The target is a thiamine-binding protein from Actinomycetota.

Target sequence: MIVEIQVLPSPAGTPGGRWEHVEAALTLIKGSGLSYEVGPMGTSIEGEPDELWPLLRRVHEATLASGAEGVISVVKISESRLDERRTTMAQLVGPWRS

Starting antibody Fv, with heavy (HC) and light (LC) chains each numbered sequentially: VH: QVQLVQSGAEVKKPGSSVKVSCKASGGSIRTFSISWVRQAPGQGLEWMGWIFPKYSFTNYAQKFQGRVIITADESSNTAYMELNSLKSEDTAVYYCAKREIGSSLTGSDSSYLAFDIWGQGTMVTVSS VL: DIVLTQTPLSLPVSLGDQASISCRSSQSLLNSNGNNRLHWYLQKPGQSPKLLIYKASNRASGVPDRFSGSGSGTDFTLKISRVEAEDLGVYFCSQYTGNFRTTFGAGTKLELK

All structures and binding effects described here are computed, and none has been measured.

## Variant 1

If you tried HC Thr58Ser + HC Gly102Pro, what would you predict for binding? Essentially no change from the reference, the best design so far, which here is the starting antibody.

In CDR-H2, the Thr58 backbone hydrogen-bonds to target Arg58, which serine only grazes. In CDR-H3, proline rests against target Lys30, where glycine had little contact, while HC Ile101 leaves that lysine. Gains and losses may cancel, and neither substitution is kept.

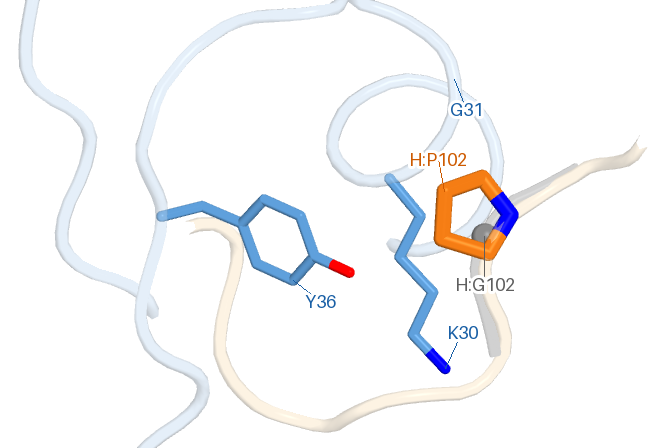
HC Gly102Pro near target Lys30, Gly31 and Tyr36, with the old side chain gray, the new one orange and target residues blue. These views use one predicted model apiece and draw its polar contacts as dashes; the text follows the consensus of the predictions, so the two can differ.

## Variant 2

HC Thr58Asn + LC Arg37Ser is claimed to bind better than the reference. Do the predictions agree? No, they have it binding worse.

LC Arg37, in CDR-L1, forms a salt bridge with target Glu51 that a short, neutral serine cannot reproduce. That is a plausible cause, but the variant has no reliable pose, and Asn58 may share the blame.

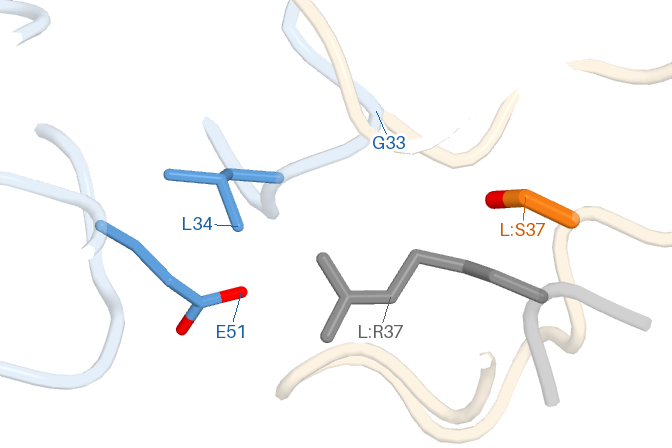
LC Arg37Ser with target Gly33, Leu34 and Glu51.

## Variant 3

How does predicted affinity change with HC Tyr55Asp? It falls sharply.

This CDR-H2 tyrosine lies against Ala24 and Thr27 on a target helix, and no dependable pose emerges without it. Aspartate probably covers too little of that surface, and it brings negative charge toward target Glu20 and Glu23.

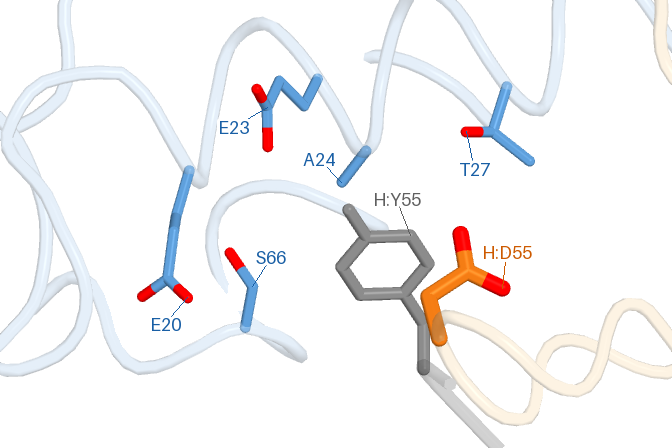
HC Tyr55Asp with target Glu20, Glu23, Ala24, Thr27 and Ser66.

## Variant 4

Is HC Tyr55Asp + LC Ser32Asn likely to harm binding? Yes, the predicted harm is severe.

LC Ser32 normally touches and hydrogen-bonds to target Glu46. The variant cannot be placed with confidence, so the asparagine's contacts are unknown. Asp55 alone already causes a large loss, and Asn32 does not rescue it.

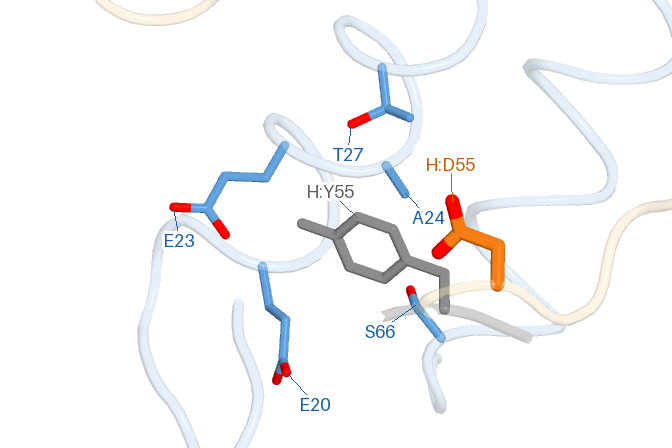
HC Tyr55Asp beside target Glu20, Glu23, Ala24, Thr27 and Ser66.

## Variant 5

What is the likely effect of HC Ile101His + HC Gly107Ser + LC Asn33Ile? Probably no real change in binding.

His101 gives up isoleucine's contact with target Lys30, and Ile33 loses most of asparagine's contact with target Ser35. The Ser107 backbone still bonds to target Tyr36, but CDR-H3 shifts: HC Leu105 leaves target Val38 for Glu23 and Leu26. The new contacts seem to offset the old, and the reference stays.

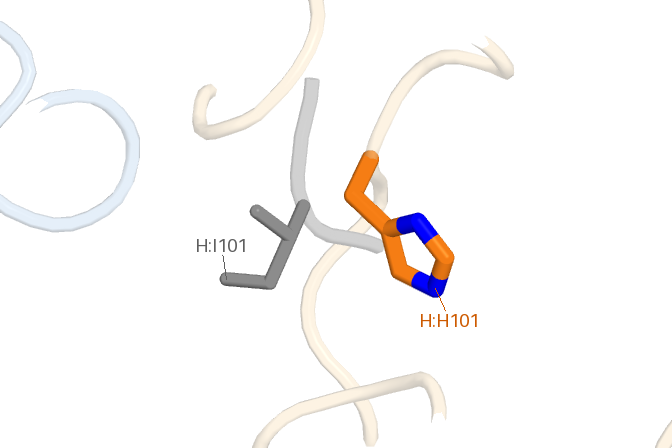
HC Ile101His, with the old binder laid onto the new pose and no target residue close enough to draw.

## Variant 6

What would you predict for HC Gly107Ser alone? Essentially unchanged binding.

Glycine pairs backbone to backbone with target Tyr36, and serine retains a backbone bond to that residue. HC Ser104 switches its hydrogen bond from target Tyr36 to Lys30, and HC Leu105 moves from target Val38 to Glu23. Serine is therefore enough to rearrange the modelled loop, with no net benefit.

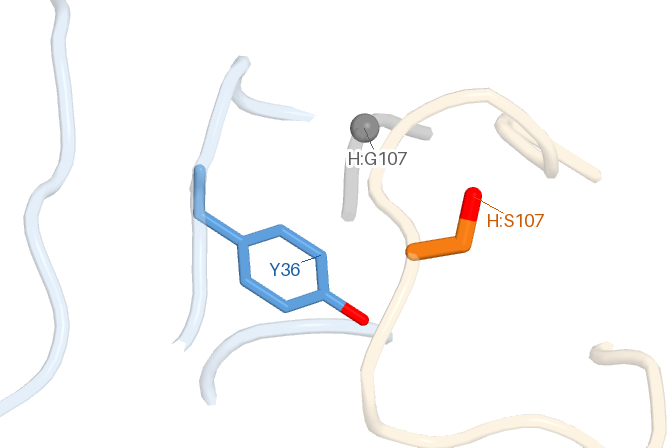
HC Gly107Ser with target Tyr36, the old binder laid onto the new pose.

## Variant 7

Would you agree that LC Arg37Leu + LC Thr97Tyr binds better than the reference? The prediction disagrees: it binds worse.

Leu37 touches target Gly33 but cannot form the salt bridge to Glu51. In CDR-L3, Tyr97 lies against target Leu34 and Glu51, making more contact than threonine did. HC Ile101 and HC Leu113 also lose their target contacts. The added packing apparently fails to repay these losses.

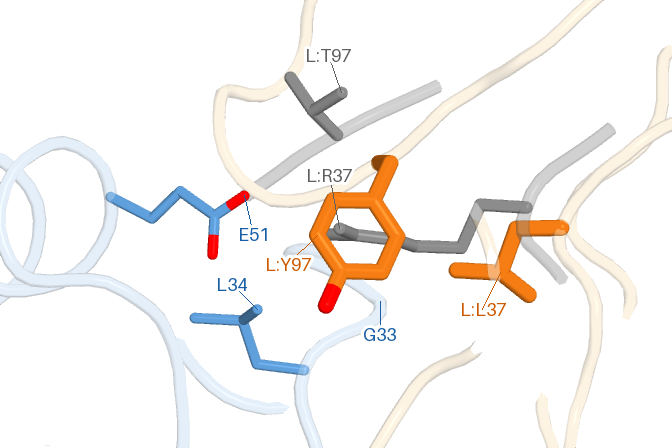
LC Thr97Tyr + LC Arg37Leu with target Gly33, Leu34 and Glu51.

## Variant 8

What happens to predicted affinity with HC Gly102Pro alone? It rises, and this variant becomes the reference.

Glycine only brushes target Lys30 and Tyr36, whereas proline settles against Lys30, taking over from HC Ile101. Its ring offers a nonpolar surface to the lysine and may also stiffen CDR-H3 in a useful shape. In hindsight, HC Thr58Ser probably masked this gain in variant 1.

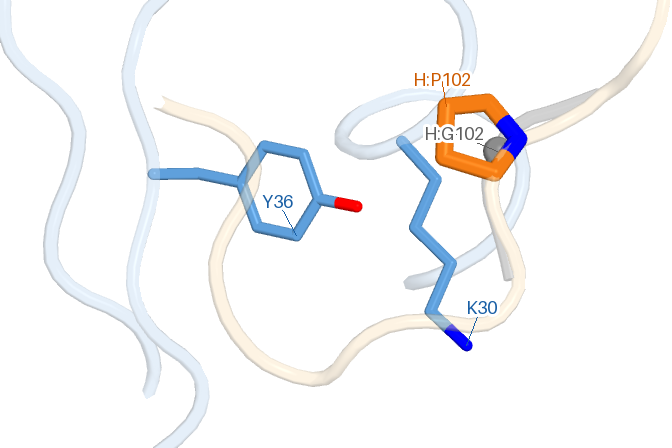
HC Gly102Pro with target Lys30 and Tyr36.

## Variant 9

Is HC Phe57Ala + HC Ser103Trp likely to be harmful? Yes, a large loss of binding is predicted.

Phe57, in CDR-H2, covers a hydrophobic patch formed by target Ala24, Leu28 and Ala62, which alanine is too small to fill. Tryptophan adds considerable bulk where Ser103 just reaches target Lys30. Either could be responsible, and no trustworthy pose is available to distinguish them.

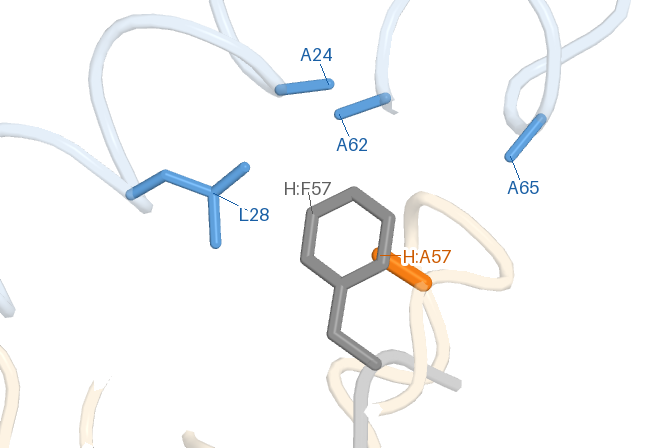
HC Phe57Ala with target Ala24, Leu28, Ala62 and Ala65.

## Variant 10

What is HC Ser104Met likely to do? It is predicted to weaken binding greatly.

Ser104 bonds to target Tyr36 through its backbone, which methionine could in principle do too. Yet the variant has no convincing pose. The lost bond alone explains little, but this part of CDR-H3 may lack room for a long side chain.

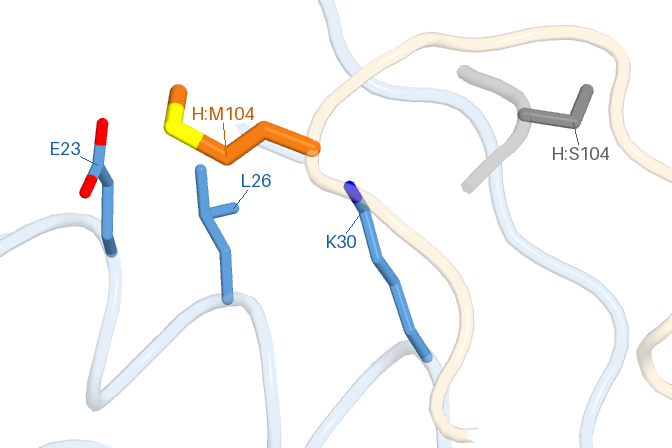
HC Ser104Met laid onto the earlier design's pose, with target Glu23, Leu26 and Lys30.

## Variant 11

If you tried HC Tyr55Phe + HC Thr106Ala, what outcome would you expect? Essentially no change in predicted binding.

Phenylalanine preserves the tyrosine's packing on target Glu23, Ala24 and Thr27. Together with the aspartate result, this suggests that the ring matters more than the hydroxyl. Ala106 loses most of threonine's contact with target Glu37, while HC Lys54 gains a salt bridge to target Glu23. Neither substitution is kept.

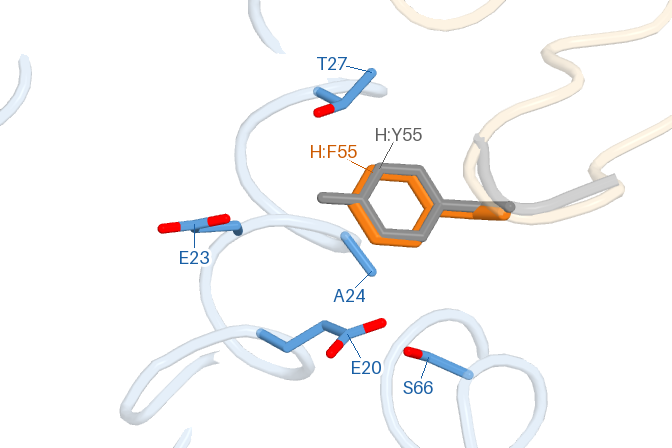
HC Tyr55Phe with target Glu20, Glu23, Ala24, Thr27 and Ser66.

## Variant 12

Suppose someone claims that HC Gly107Tyr + LC Arg37Tyr + LC Thr97Arg beats the reference. Do you agree? Its predicted binding is worse, so no.

Tyr107 keeps the backbone pairing with target Tyr36 and adds contact with Ser35. The salt bridge to target Glu51 passes from LC position 37 to Arg97, and the LC Gly98 backbone loses its bond to that glutamate. A relocated bridge may be a poor replacement, although Arg37 is never changed alone.

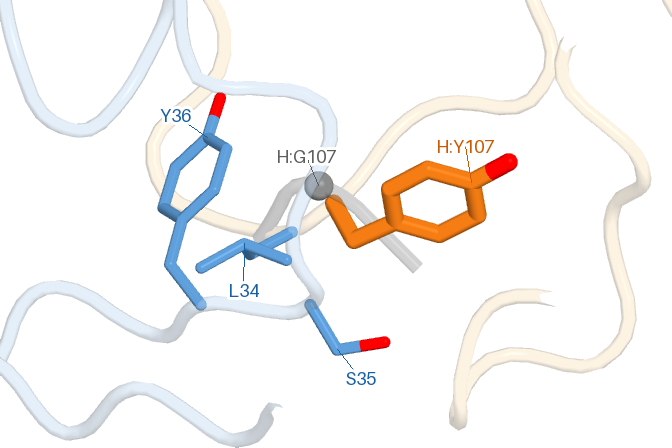
HC Gly107Tyr with target Leu34, Ser35 and Tyr36.

## Variant 13

How does predicted affinity respond to HC Thr106Lys + HC Gly107Ser? It rises, and both substitutions enter the reference.

Lys106, like threonine, lies against target Glu37. Its charge may suit that acidic neighbor, although no salt bridge appears and target Arg97 is close. Ser107 keeps the backbone pairing with target Tyr36, adds a side-chain hydrogen bond to that backbone, and packs against Ser35 and Tyr36. Serine was neutral in variant 6, so the gain may come from lysine, or from serine working with Lys106 or Pro102.

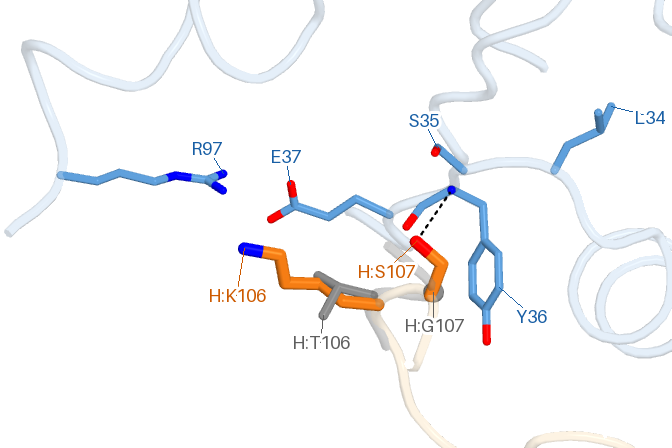
HC Gly107Ser + HC Thr106Lys with target Leu34, Ser35, Tyr36, Glu37 and Arg97.

## Variant 14

Would HC Asn59Asp + LC Asn31Gln + LC Gly98Glu be expected to hurt binding? Yes, and by a wide margin.

Asp59 gains a salt bridge to target Arg58, but the light chain loses contacts. Gln31 keeps asparagine's bond to target Gly33 and drops those to Ser35. Glu98 forfeits glycine's backbone bonds to target Ser32 and Glu51 and puts a negative charge beside Glu51. LC Phe100 also leaves target Leu55 and Arg58. Repulsion is a plausible contributor, though no substitution is isolated.

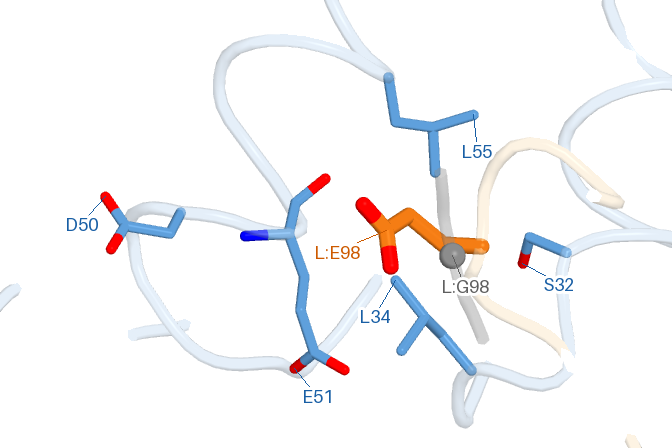
LC Gly98Glu with target Ser32, Leu34, Asp50, Glu51 and Leu55.

## Variant 15

What is the likely effect of LC Thr97Ser? No real change in predicted binding, so the reference stands.

Both residues make only glancing contact with target Ser32 and Glu51, so threonine's methyl group probably contributes little. Neighboring LC Gly98 loses its backbone bond to target Ser32 at no evident cost.

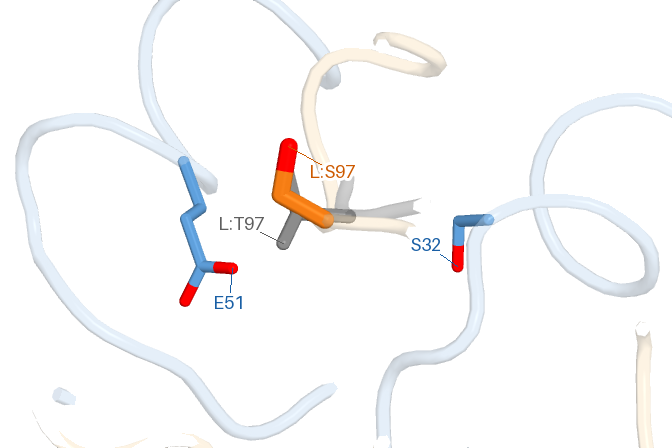
LC Thr97Ser with target Ser32 and Glu51.

## Variant 16

What would you anticipate from HC Leu105Thr + HC Ser111Asp + LC Asn36Ser? An improvement in predicted binding, and all three are carried forward.

Thr105 retains leucine's packing and backbone pairing with target Val38. Threonine favors extended backbones, which could suit pairing with a target strand. The other two positions have no lasting target contact before or after, and LC Asn33 and LC Gly98 lose hydrogen bonds to the target. The contacts do not explain the gain.

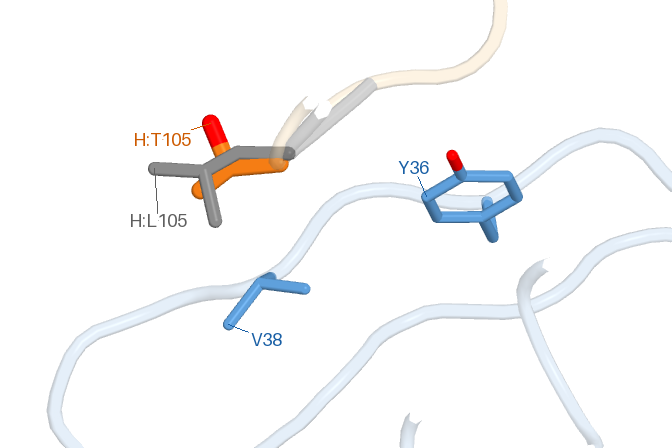
HC Leu105Thr with target Tyr36 and Val38.

## Variant 17

Is it fair to claim that HC Ser104Tyr binds better than the reference? No, it is predicted to bind far worse.

Tyrosine loses the backbone bond to target Tyr36 and only skims Lys30. The loop slips along the strand: HC Lys106 replaces HC Thr105 as the partner of target Val38, and HC Pro102 leaves target Lys30. As with methionine, bulk at position 104 seems hard to accommodate.

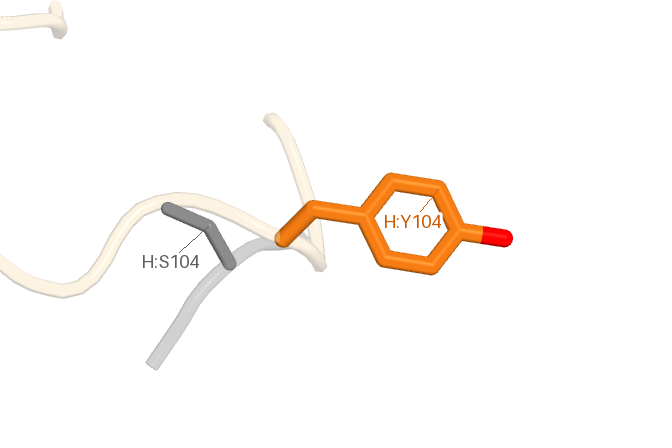
HC Ser104Tyr, with the old binder laid onto the new pose and no target residue close enough to draw.

## What the target favors

The best design is variant 16, carrying HC Gly102Pro + HC Leu105Thr + HC Thr106Lys + HC Gly107Ser + HC Ser111Asp + LC Asn36Ser. It is predicted to bind far better than the start, with moderate confidence in the modelled interface.

Final sequence: VH: QVQLVQSGAEVKKPGSSVKVSCKASGGSIRTFSISWVRQAPGQGLEWMGWIFPKYSFTNYAQKFQGRVIITADESSNTAYMELNSLKSEDTAVYYCAKREIPSSTKSSDSDYLAFDIWGQGTMVTVSS VL: DIVLTQTPLSLPVSLGDQASISCRSSQSLLNSNGNSRLHWYLQKPGQSPKLLIYKASNRASGVPDRFSGSGSGTDFTLKISRVEAEDLGVYFCSQYTGNFRTTFGAGTKLELK

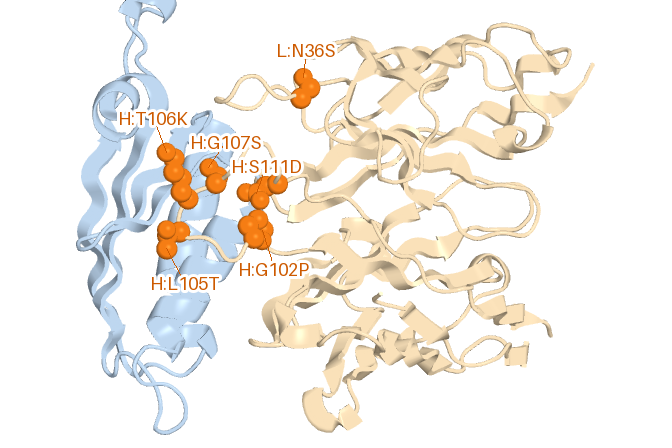
The final complex, with the target pale blue, the binder pale orange and side chains that differ from the start as orange spheres.

The predictions favor aromatic rings against the target's helices. HC Phe52, Tyr55 and Phe57 together cover target Ala24, Thr27, Leu28 and Ala62, while LC Phe100 reaches target Leu28 and Leu55. Phenylalanine also appears acceptable at HC 55.

Along the target strand from Tyr36 to Val38, they favor a CDR-H3 that pairs through its backbone, with a small serine at HC 104 and the combination of Thr105, Lys106 and Ser107. Proline at HC 102, against target Lys30, is the only gain traced to a single substitution.

In the light chain, they favor keeping Arg37 and Gly98 facing target Glu51, and Asn31 by the target's Gly33 loop, although this evidence comes from combined substitutions. The clearest things to avoid are aspartate at HC 55 and bulk at HC 104. Shrinking HC Phe57, removing LC Arg37 or placing an acid beside target Glu51 also looks risky.